Interviewer: A lysine stands out from one strand of this site, beside a patch of valines. The target is a bacterial T9SS type A sorting domain-containing protein: MVDAARPNPFATRTSIRLTLDAAAAVDVGVYDLAGRRLATLHAGPLAIGVHTFDWDGRPDDGGAVRSGVYFVRAGVVGHPATTQKLVMVRGD

The starting design is a 94-residue minibinder: QNEKISKADILEPIVEISDKPLSPKKLEEAVEIVVNEKIKNMSKEVLKALLDLVEDEIEGLEEGKKLNKAEFPDPNLLEIFKIFKKLLKKRLNQ

This is the structural model for those sequences.
Amino acid sequence: MVDAARPNPFATRTSIRLTLDAAAAVDVGVYDLAGRRLATLHAGPLAIGVHTFDWDGRPDDGGAVRSGVYFVRAGVVGHPATTQKLVMVRGD
Amino acid sequence: QNEKISKADILEPIVEISDKPLSPKKLEEAVEIVVNEKIKNMSKEVLKALLDLVEDEIEGLEEGKKLNKAEFPDPNLLEIFKIFKKLLKKRLNQ
Repeated sequence: MVDAARPNPFATRTSIRLTLDAAAAVDVGVYDLAGRRLATLHAGPLAIGVHTFDWDGRPDDGGAVRSGVYFVRAGVVGHPATTQKLVMVRGD
Repeated sequence: QNEKISKADILEPIVEISDKPLSPKKLEEAVEIVVNEKIKNMSKEVLKALLDLVEDEIEGLEEGKKLNKAEFPDPNLLEIFKIFKKLLKKRLNQ
């Protein structure tokens, strides 16, 4: 279960919290509205418990950063994927 | 005016509306109320910046729909931004 990102909206950095009720293989990614994957926040097994992932609003490949709505998706093996909308606002 | 703050103030409730199970008619009503309230005192400079953002968001959503990327289908969000665009253009013409 991915919780709402904090802060959201965010300008420079946000933290995403994932709570697992059992150990599982997990994929946490950030996507734009076209469905392009911009960043991998985690890939691999995680233990039971609460996990926090930070994102600084920058795509992994160094592409352009712009204000808008993004998605964080947590794929947990054996569970339906969950998503949350992120609002990123950049100035200057 | 501060474009960054204005974008946050309007995008946050837009996302909240997008998560609700509303009919198309009630969706339009909710968006009109929120957008008109938020933009009523915005400068033309801020309104134009918002229009640019909204047009980019629509382009992304339409591209995602065309490519059939099922992971992020959100039919409400595309409709919401289309209504938002219409309202911004109306306000810019006043």

How do they meet?

Designer: The binder's first helix lies across that lysine, Lys85, and the target's Val87, Val89 and Pro9. Its third helix and the following loop face the target's Tyr31 to Arg36 and Arg66 to Arg73. All structures and binding outcomes here are computed, and none has been tested by experiment.

Interviewer: Could the first candidate, Leu67Lys, cost the binder some of its predicted grip?

Designer: No, the modelled grip stays about as before. Neither side chain at this third-helix position keeps contact with the target, which probably explains the tolerance. The starting design remains the running best.

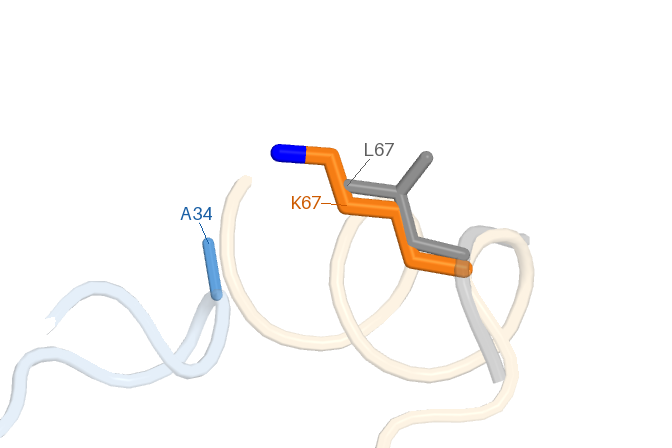
Leu67Lys near the target's Ala34, with the old side chain gray, the new one orange and target residues blue. Here and below, any dashes link polar atoms that lie close in one sampled model; the text counts only contacts that most of the models share.

Interviewer: How does Lys7Tyr affect predicted affinity?

Designer: It decreases, so the swap is dropped. Lys7, in the first helix, only grazes the target's Ser67 and Val89. Tyrosine settles against Ser67, and the binder's Leu11 gains contacts, but its Val15, Leu53 and Glu57 lose theirs with target Val69, Ser67 and Gly68, respectively. The ring may be displacing its neighbours.

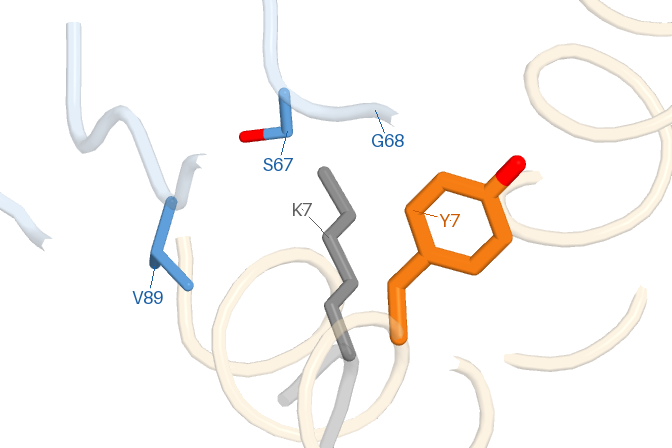
Lys7Tyr with the target's Ser67, Gly68 and Val89.

Interviewer: With Lys69Phe and Phe81Leu, does the modelled binder still hold on as well?

Designer: No, it is predicted to hold far less well, with no reliable placement on the target. The binder's loop residue Lys69 originally brushes target Ala34 and Gly35, while Phe81, in the fourth helix, brushes target Val69. Such light contacts don't explain the loss, and neither swap is kept.

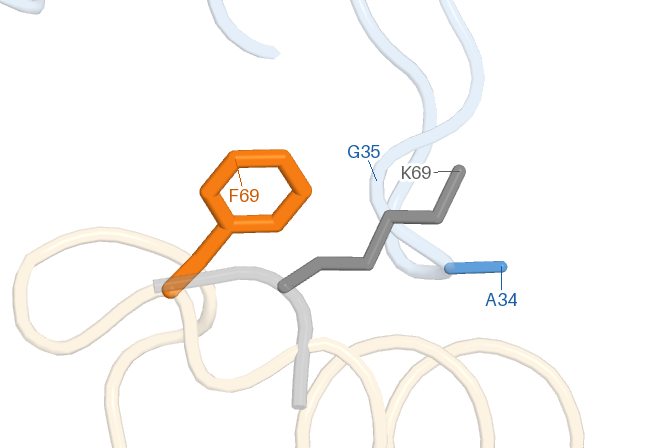
Lys69Phe beside the target's Ala34 and Gly35.

Interviewer: Could Ala8Leu, Glu63Ala and Phe72Thr together loosen the computed grip?

Designer: Yes, the predicted grip loosens greatly, and the binding position becomes uncertain. Leucine adds bulk where the binder's Ala8 fits against target Pro9 and Val89. Alanine removes Glu63's salt bridge to target Arg36. Threonine replaces a loop ring resting on target Tyr31, Gly35, Phe71 and Arg73. Any of these could contribute, and all are dropped.

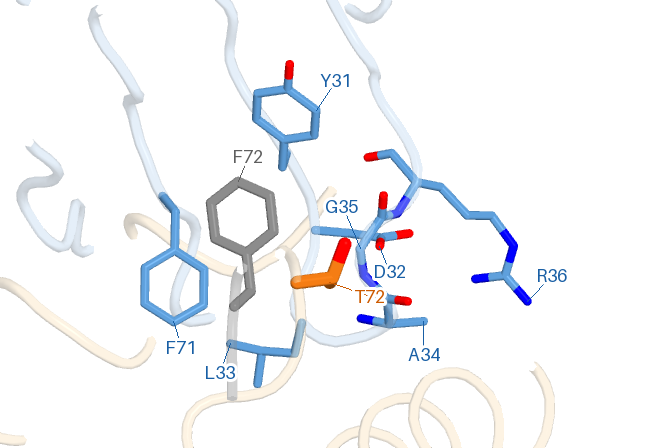
Phe72Thr, laid onto the earlier design's pose, with target residues including Tyr31, Gly35 and Phe71.

Interviewer: What do Glu12Gln and Glu57Pro do to expected affinity?

Designer: It falls sharply, leaving no trustworthy arrangement, so both are discarded. The binder's Glu12 originally touches target Pro9. Glu57 touches target Leu33 and Gly68, forms a salt bridge with Arg66 and hydrogen-bonds to Val69's backbone. Proline could distort the third helix, though this pair cannot separate the causes.

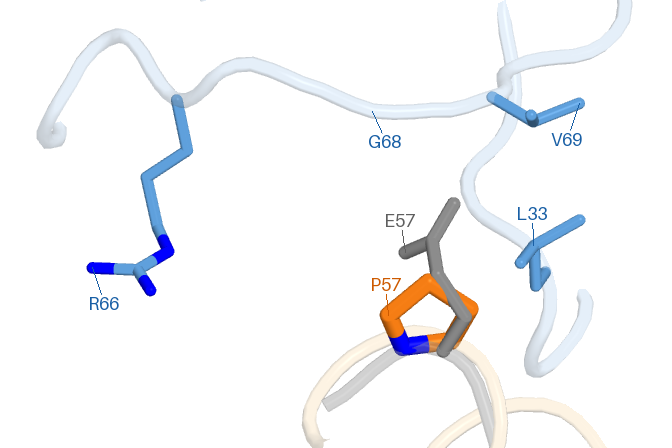
Glu57Pro with the target's Leu33, Arg66, Gly68 and Val69.

Interviewer: Does the Glu12Met variant hold on as well in the prediction?

Designer: Yes, about as well in the model. Methionine keeps the contact with target Pro9 and also reaches Asn8 and Val87. A flexible, nonpolar chain seems suited to that surface, but the wider contact brings no clear benefit. The running best is unchanged.

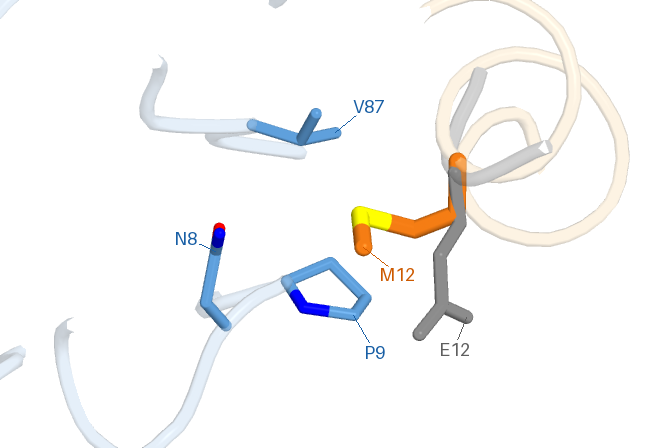
Glu12Met with the target's Asn8, Pro9 and Val87.

Interviewer: Could Ile17Leu, Met42Phe and Gly64Phe cost some predicted grip?

Designer: Yes, a great deal: the model gives no dependable complex, and the swaps are dropped. The binder's Ile17 and Met42 have no lasting target contact, while Gly64, in the third helix, skims target Leu33 and Ala34. A ring may not fit there, or the other swaps may disturb the binder's fold.

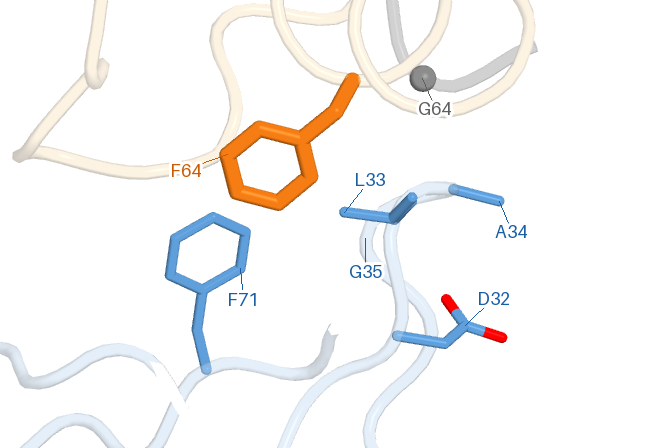
Gly64Phe with target residues including Leu33, Ala34 and Phe71.

Interviewer: How does computed affinity respond to Leu61Pro with Leu77Glu?

Designer: It drops steeply, and the binder's placement is unresolved. Its Leu61 originally rests on target Leu33, and Leu77, in the fourth helix, lightly meets target Leu33, Val69, Phe71 and Lys85. Proline could break the third helix, and glutamate brings charge to a mostly oily patch. Either might hurt, and neither stays.

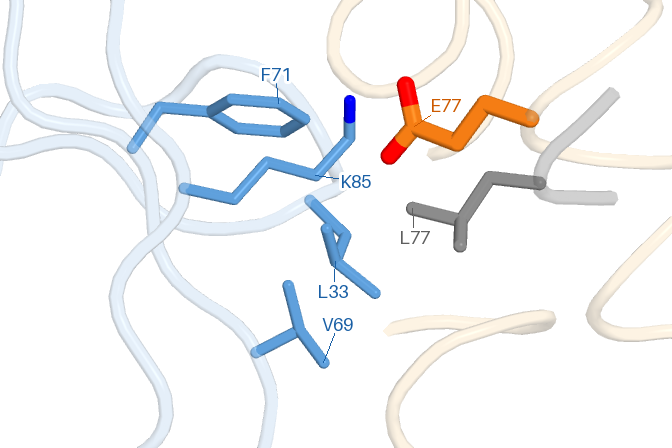
Leu77Glu, laid onto the earlier design's pose, with the target's Leu33, Val69, Phe71 and Lys85.

Interviewer: With Glu57Ser, does the modelled binder hold on as well as before?

Designer: Yes, and even better, by prediction, making this the running best. Serine gives up the salt bridge to target Arg66 and the hydrogen bond to Val69, and only grazes Leu33. Those losses don't explain a gain. Perhaps confining a charged glutamate beside nonpolar residues costs more than its bonds repay. The earlier proline candidate's decline therefore seems unlikely to reflect a need for glutamate.

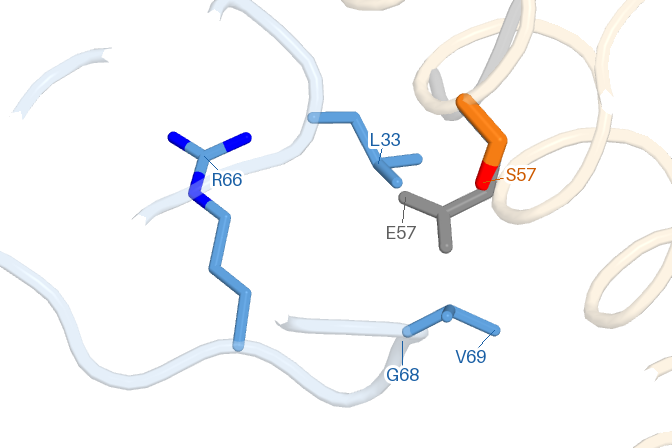
Glu57Ser with the target's Leu33, Arg66, Gly68 and Val69.

Interviewer: Could adding Lys4Arg and Pro73Glu weaken the expected grip?

Designer: No, the predicted grip tightens, and both join the running best. In the first helix, Lys4 by now touches only target Arg90, whereas the longer arginine also reaches Ala11 and Val89. Binder position 73 stays clear of the target, but Lys69 in the same loop gains a hydrogen bond to target Gly35's backbone. Either greater reach or a relaxed loop could be responsible.

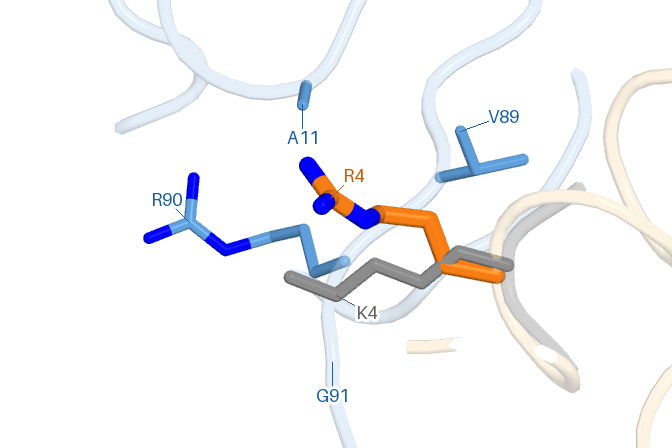
Lys4Arg with the target's Ala11, Val89, Arg90 and Gly91.

Interviewer: What is the effect of Leu77Phe on modelled affinity?

Designer: It decreases greatly, and leucine stays. The binder's Leu77 now rests on target Lys85. Phenylalanine adds contact with target Val69, and binder Gly60 gains a backbone hydrogen bond to target Ala34, but binder Val15 loses its contact with Val69. The larger ring may wedge into space that the first helix needs.

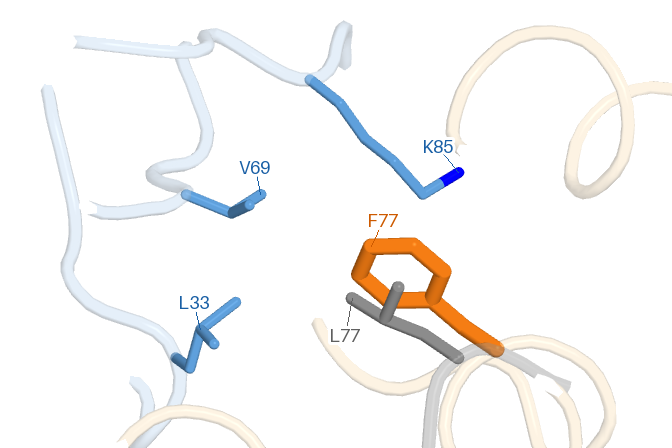
Leu77Phe with the target's Leu33, Val69 and Lys85.

Interviewer: With Asn36Gly and Glu45Lys, is the predicted hold as good?

Designer: Yes, it is predicted to be about the same. These positions, in the binder's second and third helices, make no sustained target contact before or after. Its Arg4 loses touch with target Ala11, apparently at little cost. The running best stands.

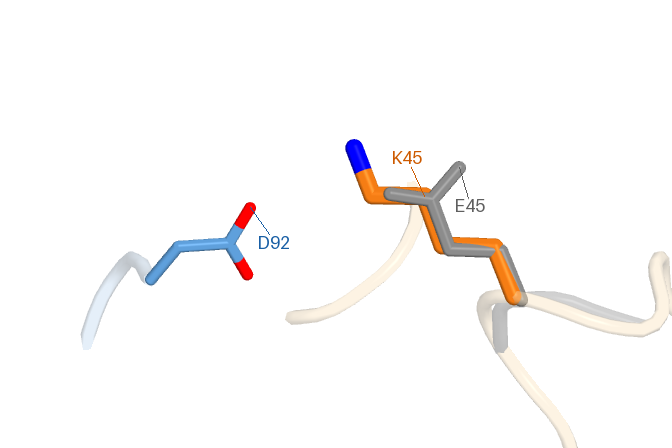
Glu45Lys with the target's Asp92.

Interviewer: Could Arg4Lys, Val15Arg and Phe72Ile cost the binder modelled grip?

Designer: Yes, the predicted grip loosens severely, with no convincing binding position, so none is retained. The first swap undoes the arginine just adopted. The second puts a long, positive chain where binder Val15 nestles among target Val69, Val87 and the positive Lys85. The third removes the flat ring lying on target Tyr31 and Phe71. Their shares of the loss are unknown.

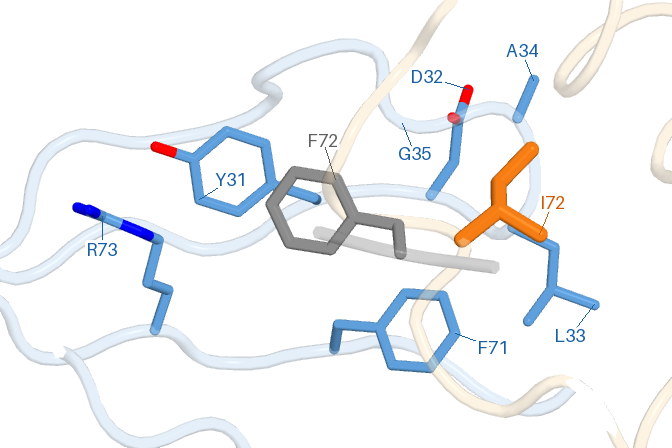
Phe72Ile, laid onto the earlier design's pose, with target residues including Tyr31, Gly35, Phe71 and Arg73.

Interviewer: How do Leu11Phe, Asp56Gln and Leu77Gln affect computed affinity?

Designer: It decreases markedly, and the model cannot place the binder reliably. Phenylalanine enlarges binder Leu11, which sits on target Val87. The glutamines remove Asp56's salt bridge to target Arg66 and make Leu77 polar beside target Lys85. Crowding, lost charge pairing or lost nonpolar contact could each matter. All are dropped.

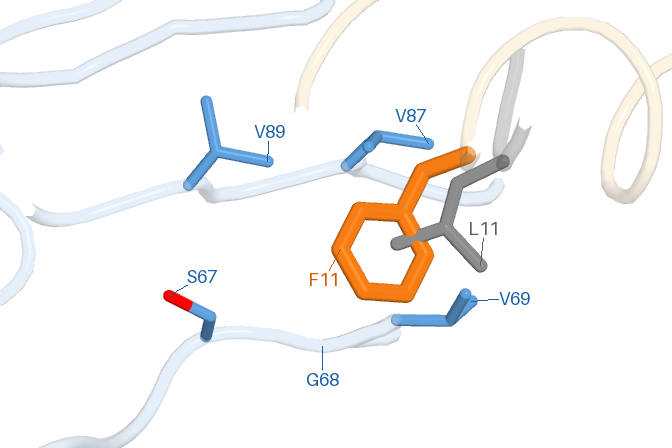
Leu11Phe, laid onto the earlier design's pose, with target residues including Val69, Val87 and Val89.

Interviewer: Does the modelled binder still hold on as well with Phe72Gln alone?

Designer: No, it is predicted to hold far less well, and its placement becomes doubtful. Here the loss traces to one swap. The binder's Phe72 covers target Tyr31, Gly35, Phe71 and Arg73, and a flexible, polar glutamine probably cannot replace that broad aromatic face. This fits the candidates carrying threonine or isoleucine there. Phenylalanine stays.

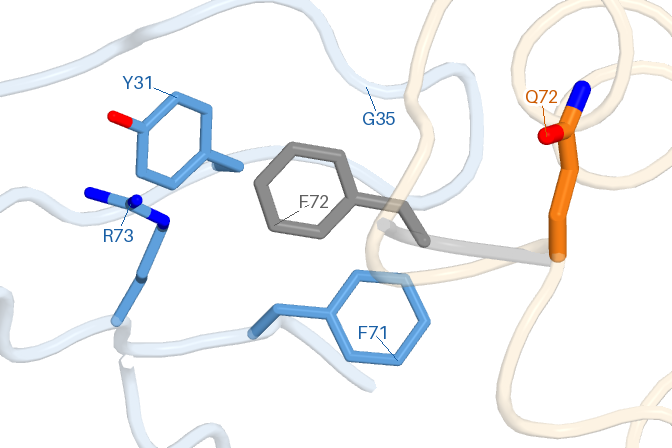
Phe72Gln with the target's Tyr31, Gly35, Phe71 and Arg73.

Interviewer: Could Glu12Met, Pro13Ala and Asp52Lys together loosen the predicted grip?

Designer: No, the computed grip tightens, and this becomes the running best. Methionine again extends from target Pro9 to Asn8 and Val87, and binder Lys7 now rests on target Val89. Binder positions 13 and 52 stay off the target, though alanine may steady the first helix better than proline. Methionine alone made no clear difference in the starting design, so its partners or the intervening swaps probably matter.

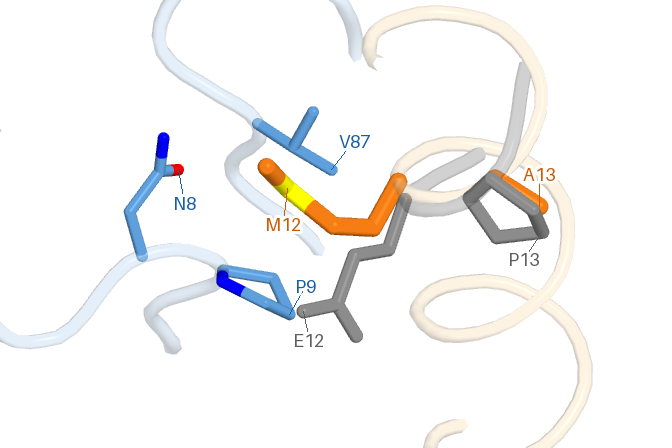
Glu12Met and Pro13Ala with the target's Asn8, Pro9 and Val87.

Interviewer: What does Ser18Arg do to expected affinity?

Designer: It decreases, and serine stays. The binder's Ser18 hydrogen-bonds to target Lys85, whereas arginine brings a positive charge close to that lysine. Binder Asp19 loses its salt bridge to Lys85, while Leu53 and Glu71 lose contact with target Gly68 and Arg73, respectively. Repulsion is a plausible cause.

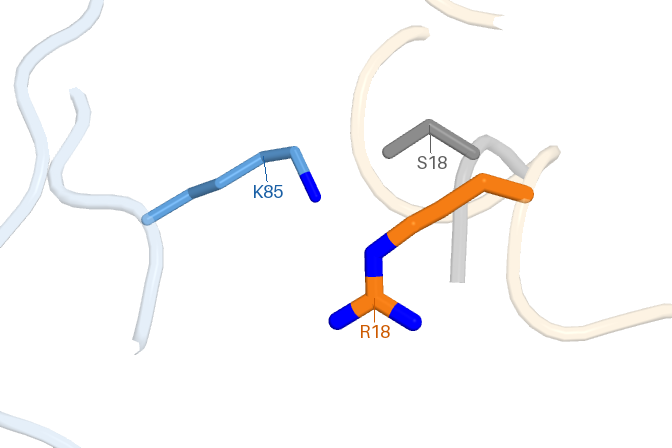
Ser18Arg beside the target's Lys85.

Interviewer: Which design comes out best overall?

Designer: The one carrying Lys4Arg, Glu12Met, Pro13Ala, Asp52Lys, Glu57Ser and Pro73Glu. It is predicted to bind far better than the start, with a confidently modelled interface. Its sequence is: QNERISKADILMAIVEISDKPLSPKKLEEAVEIVVNEKIKNMSKEVLKALLKLVEDSIEGLEEGKKLNKAEFEDPNLLEIFKIFKKLLKKRLNQ

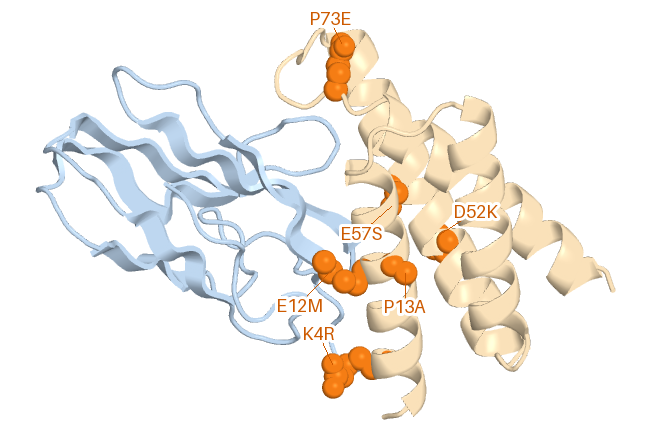
The whole final complex, with the target pale blue, the binder pale orange and side chains that differ from the start as orange spheres.

Interviewer: What does this target want from a binder?

Designer: The predictions favor an aromatic ring at binder position 72, against target Tyr31 and Phe71, and leucine rather than a bulkier ring at 77. They favor a nonpolar first-helix face, with Ala8, Leu11, Met12 and Val15 covering the target's Pro9 and valines, and Arg4 reaching Val89 to Gly91, though most of that evidence comes from combined swaps.

Around target Lys85, the favored design offers a hydrogen bond from Ser18 and negative charges from Asp19 and Asp74. Its Glu63 and Glu71 pair with target Arg36 and Arg73. At binder position 57, a small serine is preferred to glutamate despite making less contact.

The predictions argue against tyrosine at binder position 7, glutamine at 72 and positive charge beside target Lys85. More tentatively, they discourage proline in the third helix, bulk at 64 and polar side chains at 77.